The starting design is a 94-residue helical minibinder that lies with its first helix and a loop against the target, a peptidylprolyl isomerase from Emiliania huxleyi. All structures and binding outcomes here are computed predictions, and none has been measured.

Target sequence: GLAFLEANAEAEGVVVLPSGLQYRALAHGGGETSPAVDSPIEVSWEGFTAAAFNATPRGAPFYSTYAGDGPMPLTPQEGVSAWEEALTLMGEGDRWELFVPAQLGYGEDGMEGVVEKGEALVYVLELAVIE

Starting binder sequence: SEEERRYNRRIRQRLFALQIMITALIEELEEYKGILIPVEEVERYKRRKRRLFAKGFPYLSAEEVAEKVEEAEELLEELREARERVRRRLRRRR

Structure prediction before any mutation:
């Protein structure tokens, strides 16, 4: 977890925020506004544990909207803390990689069967629609 | 009140996490559909998940979220029991 994030902070294109959240913008949609924490949006996304993301070959995501019915309707505050922070900084059409320390994800509790205690996460997060 | 707003946010976050966990378990069981778990059982779980999460998160009332959390917790427990049955059958075949 920590070793992954320390190394990733030095990677090209990675921005480290004061919260400890790291991100790399993959695409910019040109949108000039960002949603509020309670604004309806649609998000396409994949989630990985840091271990899966760093595996060779890369492991499978624990969740992918690309394997389902398309963008998920939600608000930024319904996800983990990292999502609330990132989505309110993103514009429509933006696609970011998020590199999430455990305290901004599922913390010491984890998510049973999916995310182990204290595990860092990687998301590919696309803000498809701001309603 | 502020207490009520915090509670409502937490149950929405819980419902989101439940959707992820339920989806992951169904995908695991799908690998053994028709082999170690009946096809119809897996298809029933898939239908319950679809109905449970059909209405998008922003459009759910607080009462609806609370009801869906309850239903999702029940489905999750049933899925865990099914996973354990499959795991026992796998151990016996090894």
């Amino acid at each position: 977890g920590l070793a992954f994030l320390e190394a990733n902070a030095e990677a090209e294109g990675v921005v480290v925020l004061p919260s400890g959240l790291q991100y790399r913008a993959l695409a910019h949609g040109g949108g000039e506004t960002s949603p509020a924490v309670d604004s309806p949006i649609e998000v396409s996304w994949e989630g990985f544990t840091a271990a899966a993301f760093n595996a060779t070959p890369r492991g499978a995501p624990f969740y992918s909207t690309y394997a389902g019915d398309g963008p998920m309707p939600l608000t930024p505050q319904e996800g983990v803390s990292a999502w609330e922070e990132a989505l309110t900084l993103m514009g429509e059409g933006d696609r970011w990689e998020l590199f999430v320390p455990a305290q901004l994800g599922y913390g010491e509790d984890g998510m049973e069967g999916v995310v182990e205690k204290g595990e860092a996460l990687v998301y590919v997060l696309e803000l498809a629609v701001i309603e | 009140s502020e207490e009520e707003r915090r509670y409502n946010r937490r149950i929405r976050q819980r419902l989101f996490a439940l959707q992820i966990m339920i989806t992951a378990l169904i995908e695991e069981l799908e690998e053994y559909k028709g082999i170690l778990i009946p096809v119809e059982e897996v298809e029933r779980y898939k239908r319950r998940k679809r109905r449970l999460f059909a209405k998008g998160f922003p459009y759910l009332s607080a009462e609806e979220v609370a009801e869906k959390v309850e239903e999702a917790e029940e489905l999750l427990e049933e899925l865990r029991e099914a996973r354990e049955r499959v795991r026992r059958r796998l151990r016996r075949r090894r």

On the binder's first helix, F16, I20, M21 and T23 cover a largely hydrophobic target surface that includes W45, F62, Y63, M72, W83 and M111. Nearby, binder R9 and R12 form salt bridges with target E84 and E78, and binder Q13 hydrogen-bonds to the target backbone. The binder's loop residues F57 and P58 rest around target L74, while R80 on its third helix pairs with target E112. This design is the first working design, against which mutations are compared.

## Trial 1

Does combining Q to K at position 13, M to Q at 21, F to I at 57 and P to L at 58 improve or worsen binding?

Prediction: Neither; it looks neutral, and the working design stays.

Binder K13 keeps the backbone hydrogen bonds to target Q77 and G79, and binder Q21 adds one to target E112. In the loop, I57 loses steady contact and L58 gives up target P40 and T75. The salt bridges from binder R9 and R12 also disappear, so gains and losses may cancel.

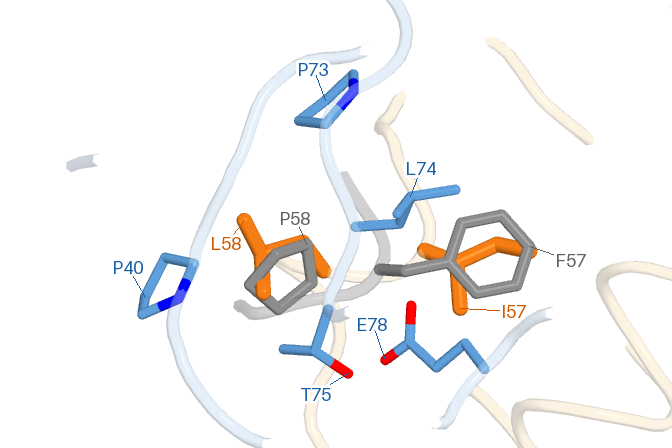
P to L at 58 and F to I at 57 near target P40, P73, L74, T75 and E78, with old side chains gray, new ones orange and target residues blue. In every panel, a dashed line is a polar contact in that particular model; the text counts only contacts that most of the models share.

## Trial 2

Should Q to F at position 19 be avoided?

Prediction: No, it boosts binding, and the variant becomes the working design.

On the first helix, Q19 only grazes target Y63 and M72, whereas F19 packs against both. An aromatic ring suits tyrosine and methionine neighbors, and probably buries more nonpolar surface than the amide. The gain comes even though binder I20 loses contact with target Y63, and binder F57 with target E78.

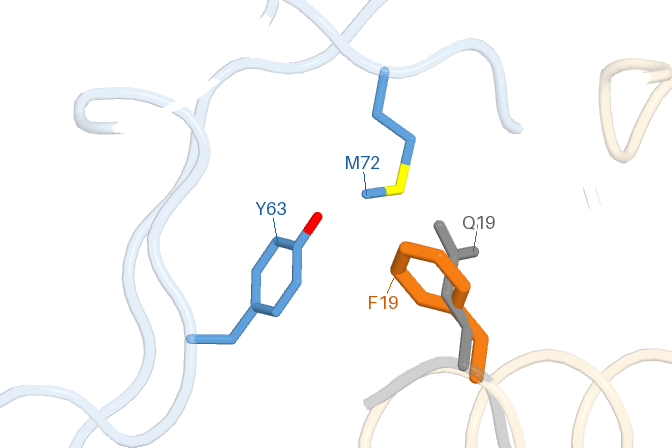
Q to F at 19 beside target Y63 and M72.

## Trial 3

Is the version with R to Q at position 9 a better binder than the working design?

Prediction: No, they are on par, so the mutation is not kept.

Binder Q9 replaces the salt bridge to target E84 with a hydrogen bond and adds another to the backbone of target Q77. A neutral polar side chain apparently serves as well as a charged one here.

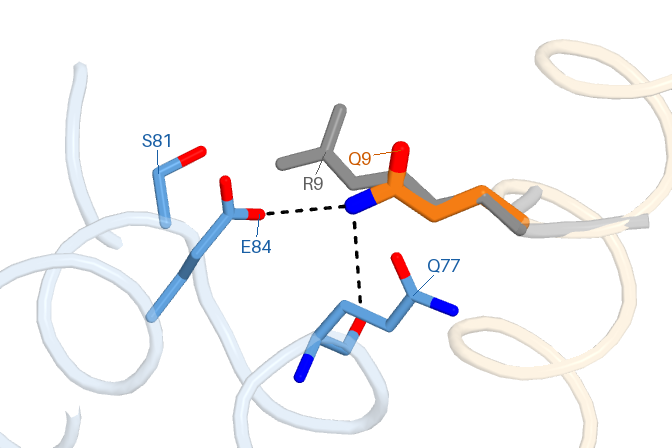
R to Q at 9 near target Q77, S81 and E84.

## Trial 4

Following R to F at position 12, how does the binder compare with the working design?

Prediction: It binds far worse, and the mutation is discarded.

Binder F12 still lies against target E78 but cannot form arginine's salt bridge. Placing a nonpolar ring beside an acid may add to the cost, since trial 1 loses the same bridge with arginine in place and shows no net drop.

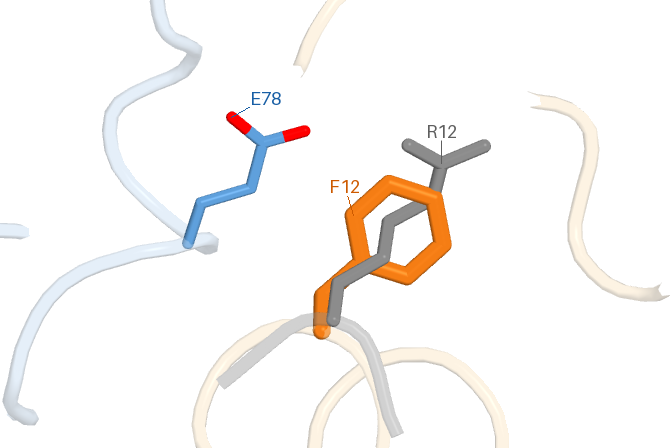
R to F at 12 beside target E78.

## Trial 5

Does the set of I to Y at position 20, G to I at 56, F to K at 57 and Y to F at 59 help, hurt or make no difference?

Prediction: It hurts badly and is set aside.

The variant has no reliable modelled pose, so only the old contacts offer clues. Tyrosine may crowd the space I20 fills against target W45, F62 and M111, and binder F59 lacks the hydroxyl for a hydrogen bond to target E131. No single mutation can be blamed.

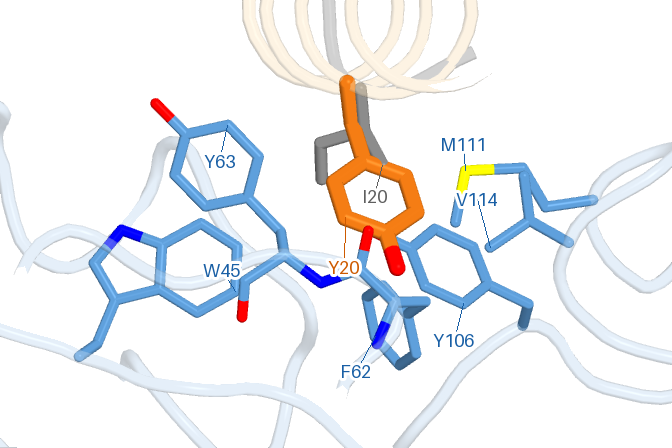
I to Y at 20, overlaid on the earlier design's pose, near target W45, F62, Y63 and M111.

## Trial 6

Does R to A at position 80 strengthen the binder's hold?

Prediction: No, binding stays roughly where it is, and R80 remains.

Alanine removes the salt bridge to target E112 and makes no steady contact of its own. That bridge seems to contribute little, perhaps because water competes for the charges.

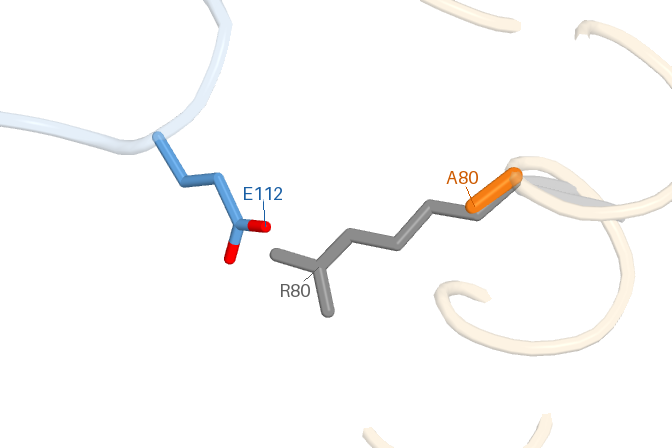
R to A at 80 near target E112.

## Trial 7

Does Q to T at position 13 improve or worsen binding?

Prediction: Neither; the effect is neutral, and the mutation is not adopted.

The shorter threonine keeps the hydrogen bond to the backbone of target Q77 but no longer reaches G79 or packs against E78. Those extra contacts appear dispensable.

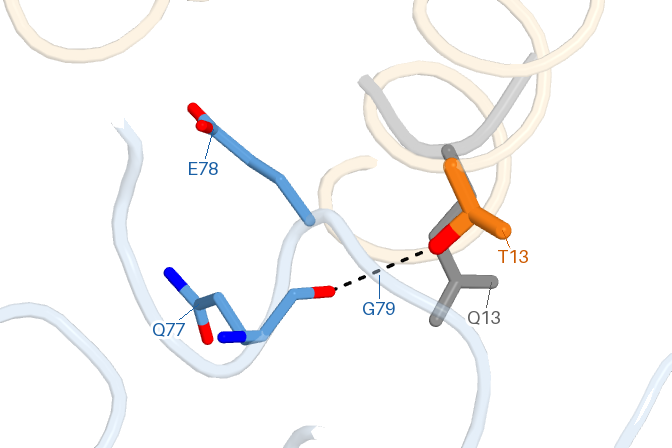
Q to T at 13 near target Q77, E78 and G79.

## Trial 8

Should the combination of R to Q at position 9, F to Q at 16, G to S at 56 and R to D at 80 be avoided?

Prediction: Yes, binding drops sharply, so the working design stands.

Binder F16 fills a hydrophobic pocket lined by target W45, M72, L74, G79 and W83, whereas polar Q16 only brushes the area. This is the likeliest cause, since Q9 alone is neutral and the R80 bridge is expendable. However, S56 is not tested alone, and D80 may repel target E112.

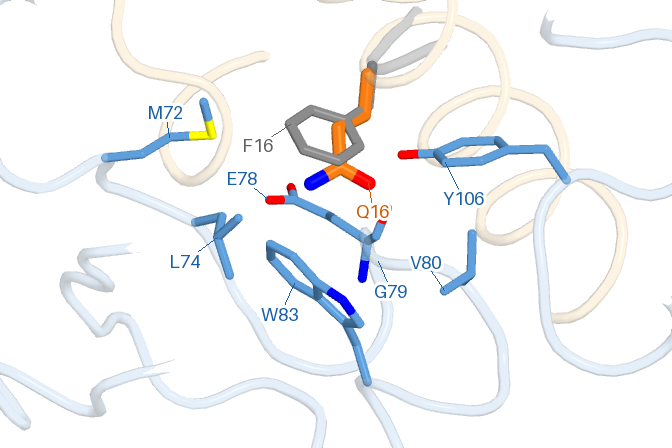
F to Q at 16 among target M72, L74, G79 and W83.

## Trial 9

Is the version with Q to K at position 13, M to Q at 21, A to V at 24 and F to I at 57 a better binder?

Prediction: Yes, it is the better binder, and all four mutations enter the working design.

Binder K13 keeps its backbone hydrogen bonds and adds a salt bridge to target E84. Binder Q21 still packs against target M111 and now bonds to the E112 backbone, while V24 settles against target V114, which alanine scarcely reaches. Binder I57 contacts target E78 in place of L74, and binder R83 gains a bridge to E112.

Three of these mutations also appear in trial 1. The difference could come from adding V24, keeping P58 or having F19 present.

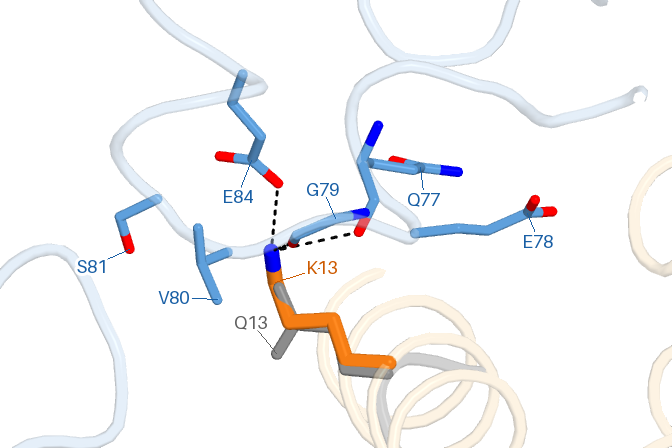
Q to K at 13 near target Q77, E78, G79 and E84.

## Trial 10

Following R to K at position 9, R to N at 12, K to N at 13 and F to R at 16, how does the binder compare?

Prediction: It binds far worse and is dropped.

No dependable pose emerges. Asparagines cannot make the salt bridges that binder R12 and K13 form with target E78 and E84, and R16 puts a charge where the pocket holds a nonpolar ring. Either problem could explain the loss.

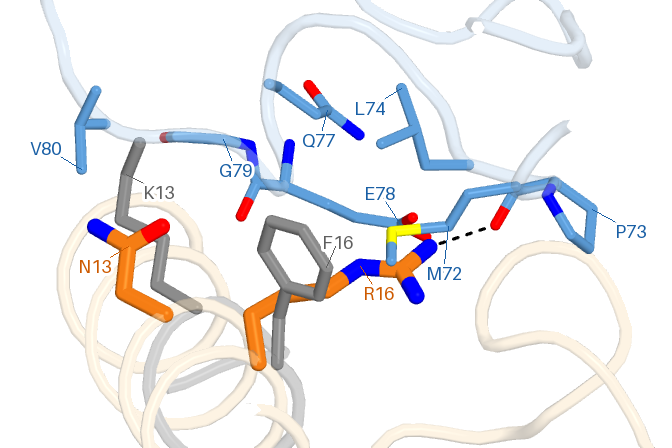
F to R at 16 and K to N at 13 near target M72, L74, Q77, E78 and G79.

## Trial 11

Does R to K at position 50 help, hurt or make no difference?

Prediction: It is neutral and is not carried forward.

This position on the binder's second helix has no steady target contact with either side chain, and the charge is unchanged.

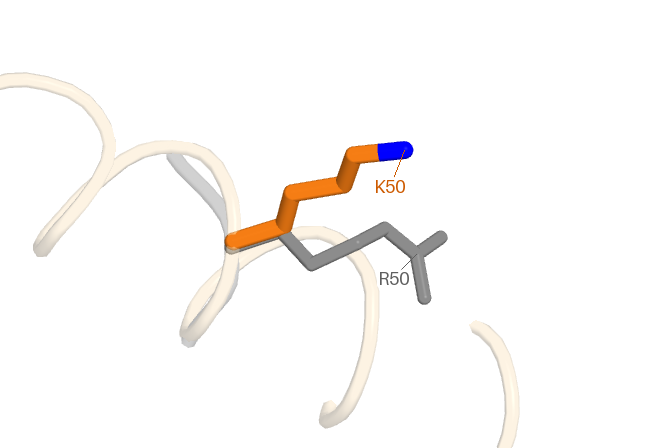
R to K at 50, with no target residue close enough to show.

## Trial 12

Does I to L at position 11 strengthen the binder's hold?

Prediction: No, binding is about the same, and I11 stays.

Although it is on the first helix, neither residue steadily touches the target. Binder R9 loses its bridge to target E84 at no evident cost, in keeping with trial 3.

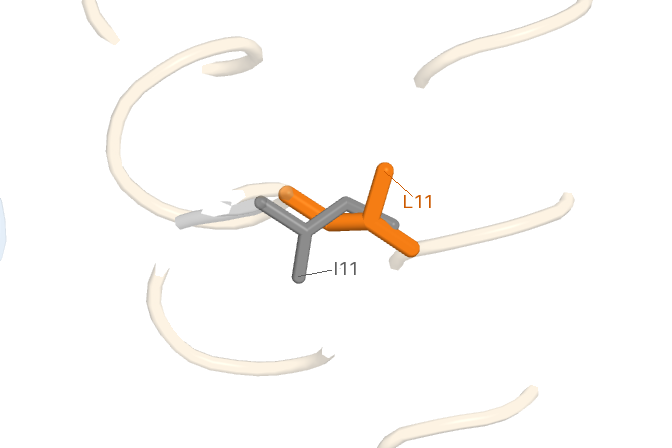
I to L at 11, with no target residue near enough to draw.

## Trial 13

Does combining R to K at position 9, R to V at 12, I to M at 57 and Y to F at 59 improve or worsen binding?

Prediction: It worsens binding greatly, and none of the mutations is kept.

Binder K9 keeps the bridge to target E84, and binder M57 still touches target E78. V12, however, loses the bridge to E78, and F59 loses the hydrogen bond to target E131 and the packing against P73. Trial 4 makes position 12 the leading suspect, though position 59 may share the blame.

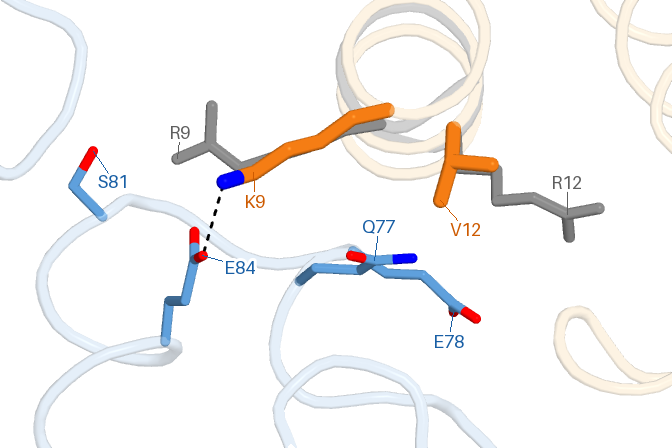
R to K at 9 and R to V at 12 near target Q77, E78 and E84.

## Trial 14

Should P to Y at position 58 be avoided?

Prediction: Yes, binding drops, so P58 is retained.

Tyrosine keeps contact with target P40, L74 and T75 but loses P73 and E78. Binder Y59 also loses its hold on target P73 and E131, and binder R12 its salt bridge. Compact, rigid proline probably helps position the loop, although leucine passes without net loss in the mixed trial 1.

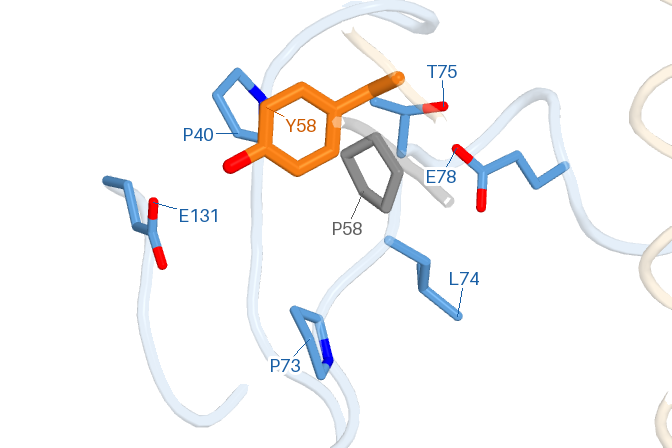
P to Y at 58 near target P40, P73, L74, T75, E78 and E131.

## Trial 15

Is the version with R to L at position 48 a better binder?

Prediction: No, the two are on par, and the working design is unchanged.

Neither side chain at this second-helix position makes steady contact with the target, which likely explains why removing the charge matters little.

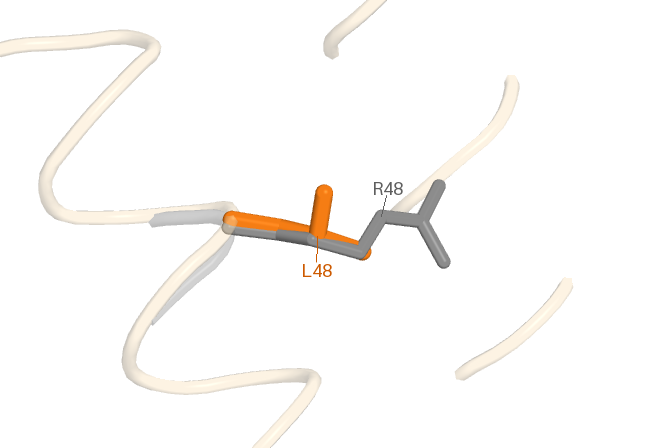
R to L at 48, with no target residue close enough to appear.

## Trial 16

Following F to W at position 16, V to I at 24, I to V at 57 and P to K at 58, how does the binder compare?

Prediction: It binds much worse and is not adopted.

The binder shifts on the target. Binder W16 contacts target M72, P73 and L74 but leaves W45 and W83, suggesting that it is too bulky for the pocket. V57 and K58 lose steady contact, and the bridges from binder R9 and R12 break. Wider packing by I24 and new contacts with target D69 do not compensate, and the mutations' separate effects are unknown.

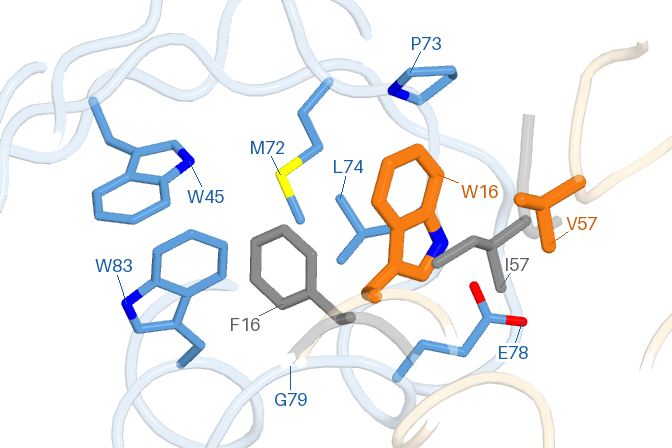
F to W at 16 and I to V at 57 near target W45, M72, L74, E78 and W83.

## Trial 17

Does the set of K to A at position 13, F to N at 19, Q to K at 21 and Y to N at 59 help, hurt or make no difference?

Prediction: It hurts severely and is discarded.

The variant finds no trustworthy pose. Alanine lacks the polar tip that binder K13 offers target Q77, G79 and E84. The asparagines remove the rings that lie against target Y63 and M72 (from F19) and P73 (from Y59). These losses may add up, but none is isolated.

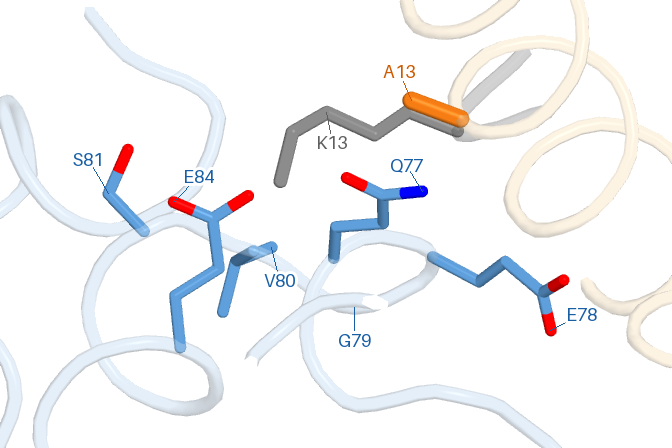
K to A at 13, overlaid on the earlier design's pose, near target Q77, E78, G79 and E84.

## What the target wants

The best design comes from trial 9. It carries K13, F19, Q21, V24 and I57, has a confidently modelled interface and is predicted to bind better than the start.

Final binder sequence: SEEERRYNRRIRKRLFALFIQITVLIEELEEYKGILIPVEEVERYKRRKRRLFAKGIPYLSAEEVAEKVEEAEELLEELREARERVRRRLRRRR

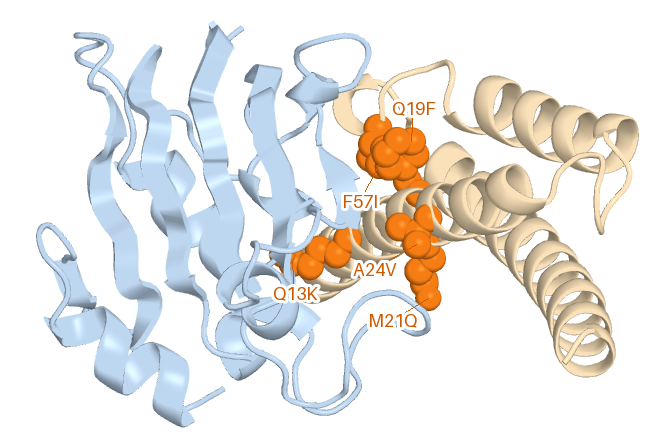
The final complex, with the target pale blue, the binder pale orange and side chains that differ from the start as orange spheres.

The predictions favor a hydrophobic face on the binder's first helix. F16 fills the pocket by target W45 and W83, F19 covers target Y63 and M72, and I20 and V24 extend the packing toward target M111 and V114. Only F19 shows a gain in isolation. Polar, charged or larger residues at 16 appear only in combinations predicted to bind far worse, so they look best avoided.

Around that face, the predictions favor arginine at binder position 12 against target E78, and disfavor nonpolar replacements there. Positions 9 and 13 accept more than one polar side chain, and Q21 offers a hydrogen bond to the target backbone. In the loop, P58 is preferred to bulky tyrosine, and Y59 seems worth keeping for its bond to target E131, though it is never changed alone. Binder positions 11, 48, 50 and 80 tolerate the mutations tried singly, with no predicted gain.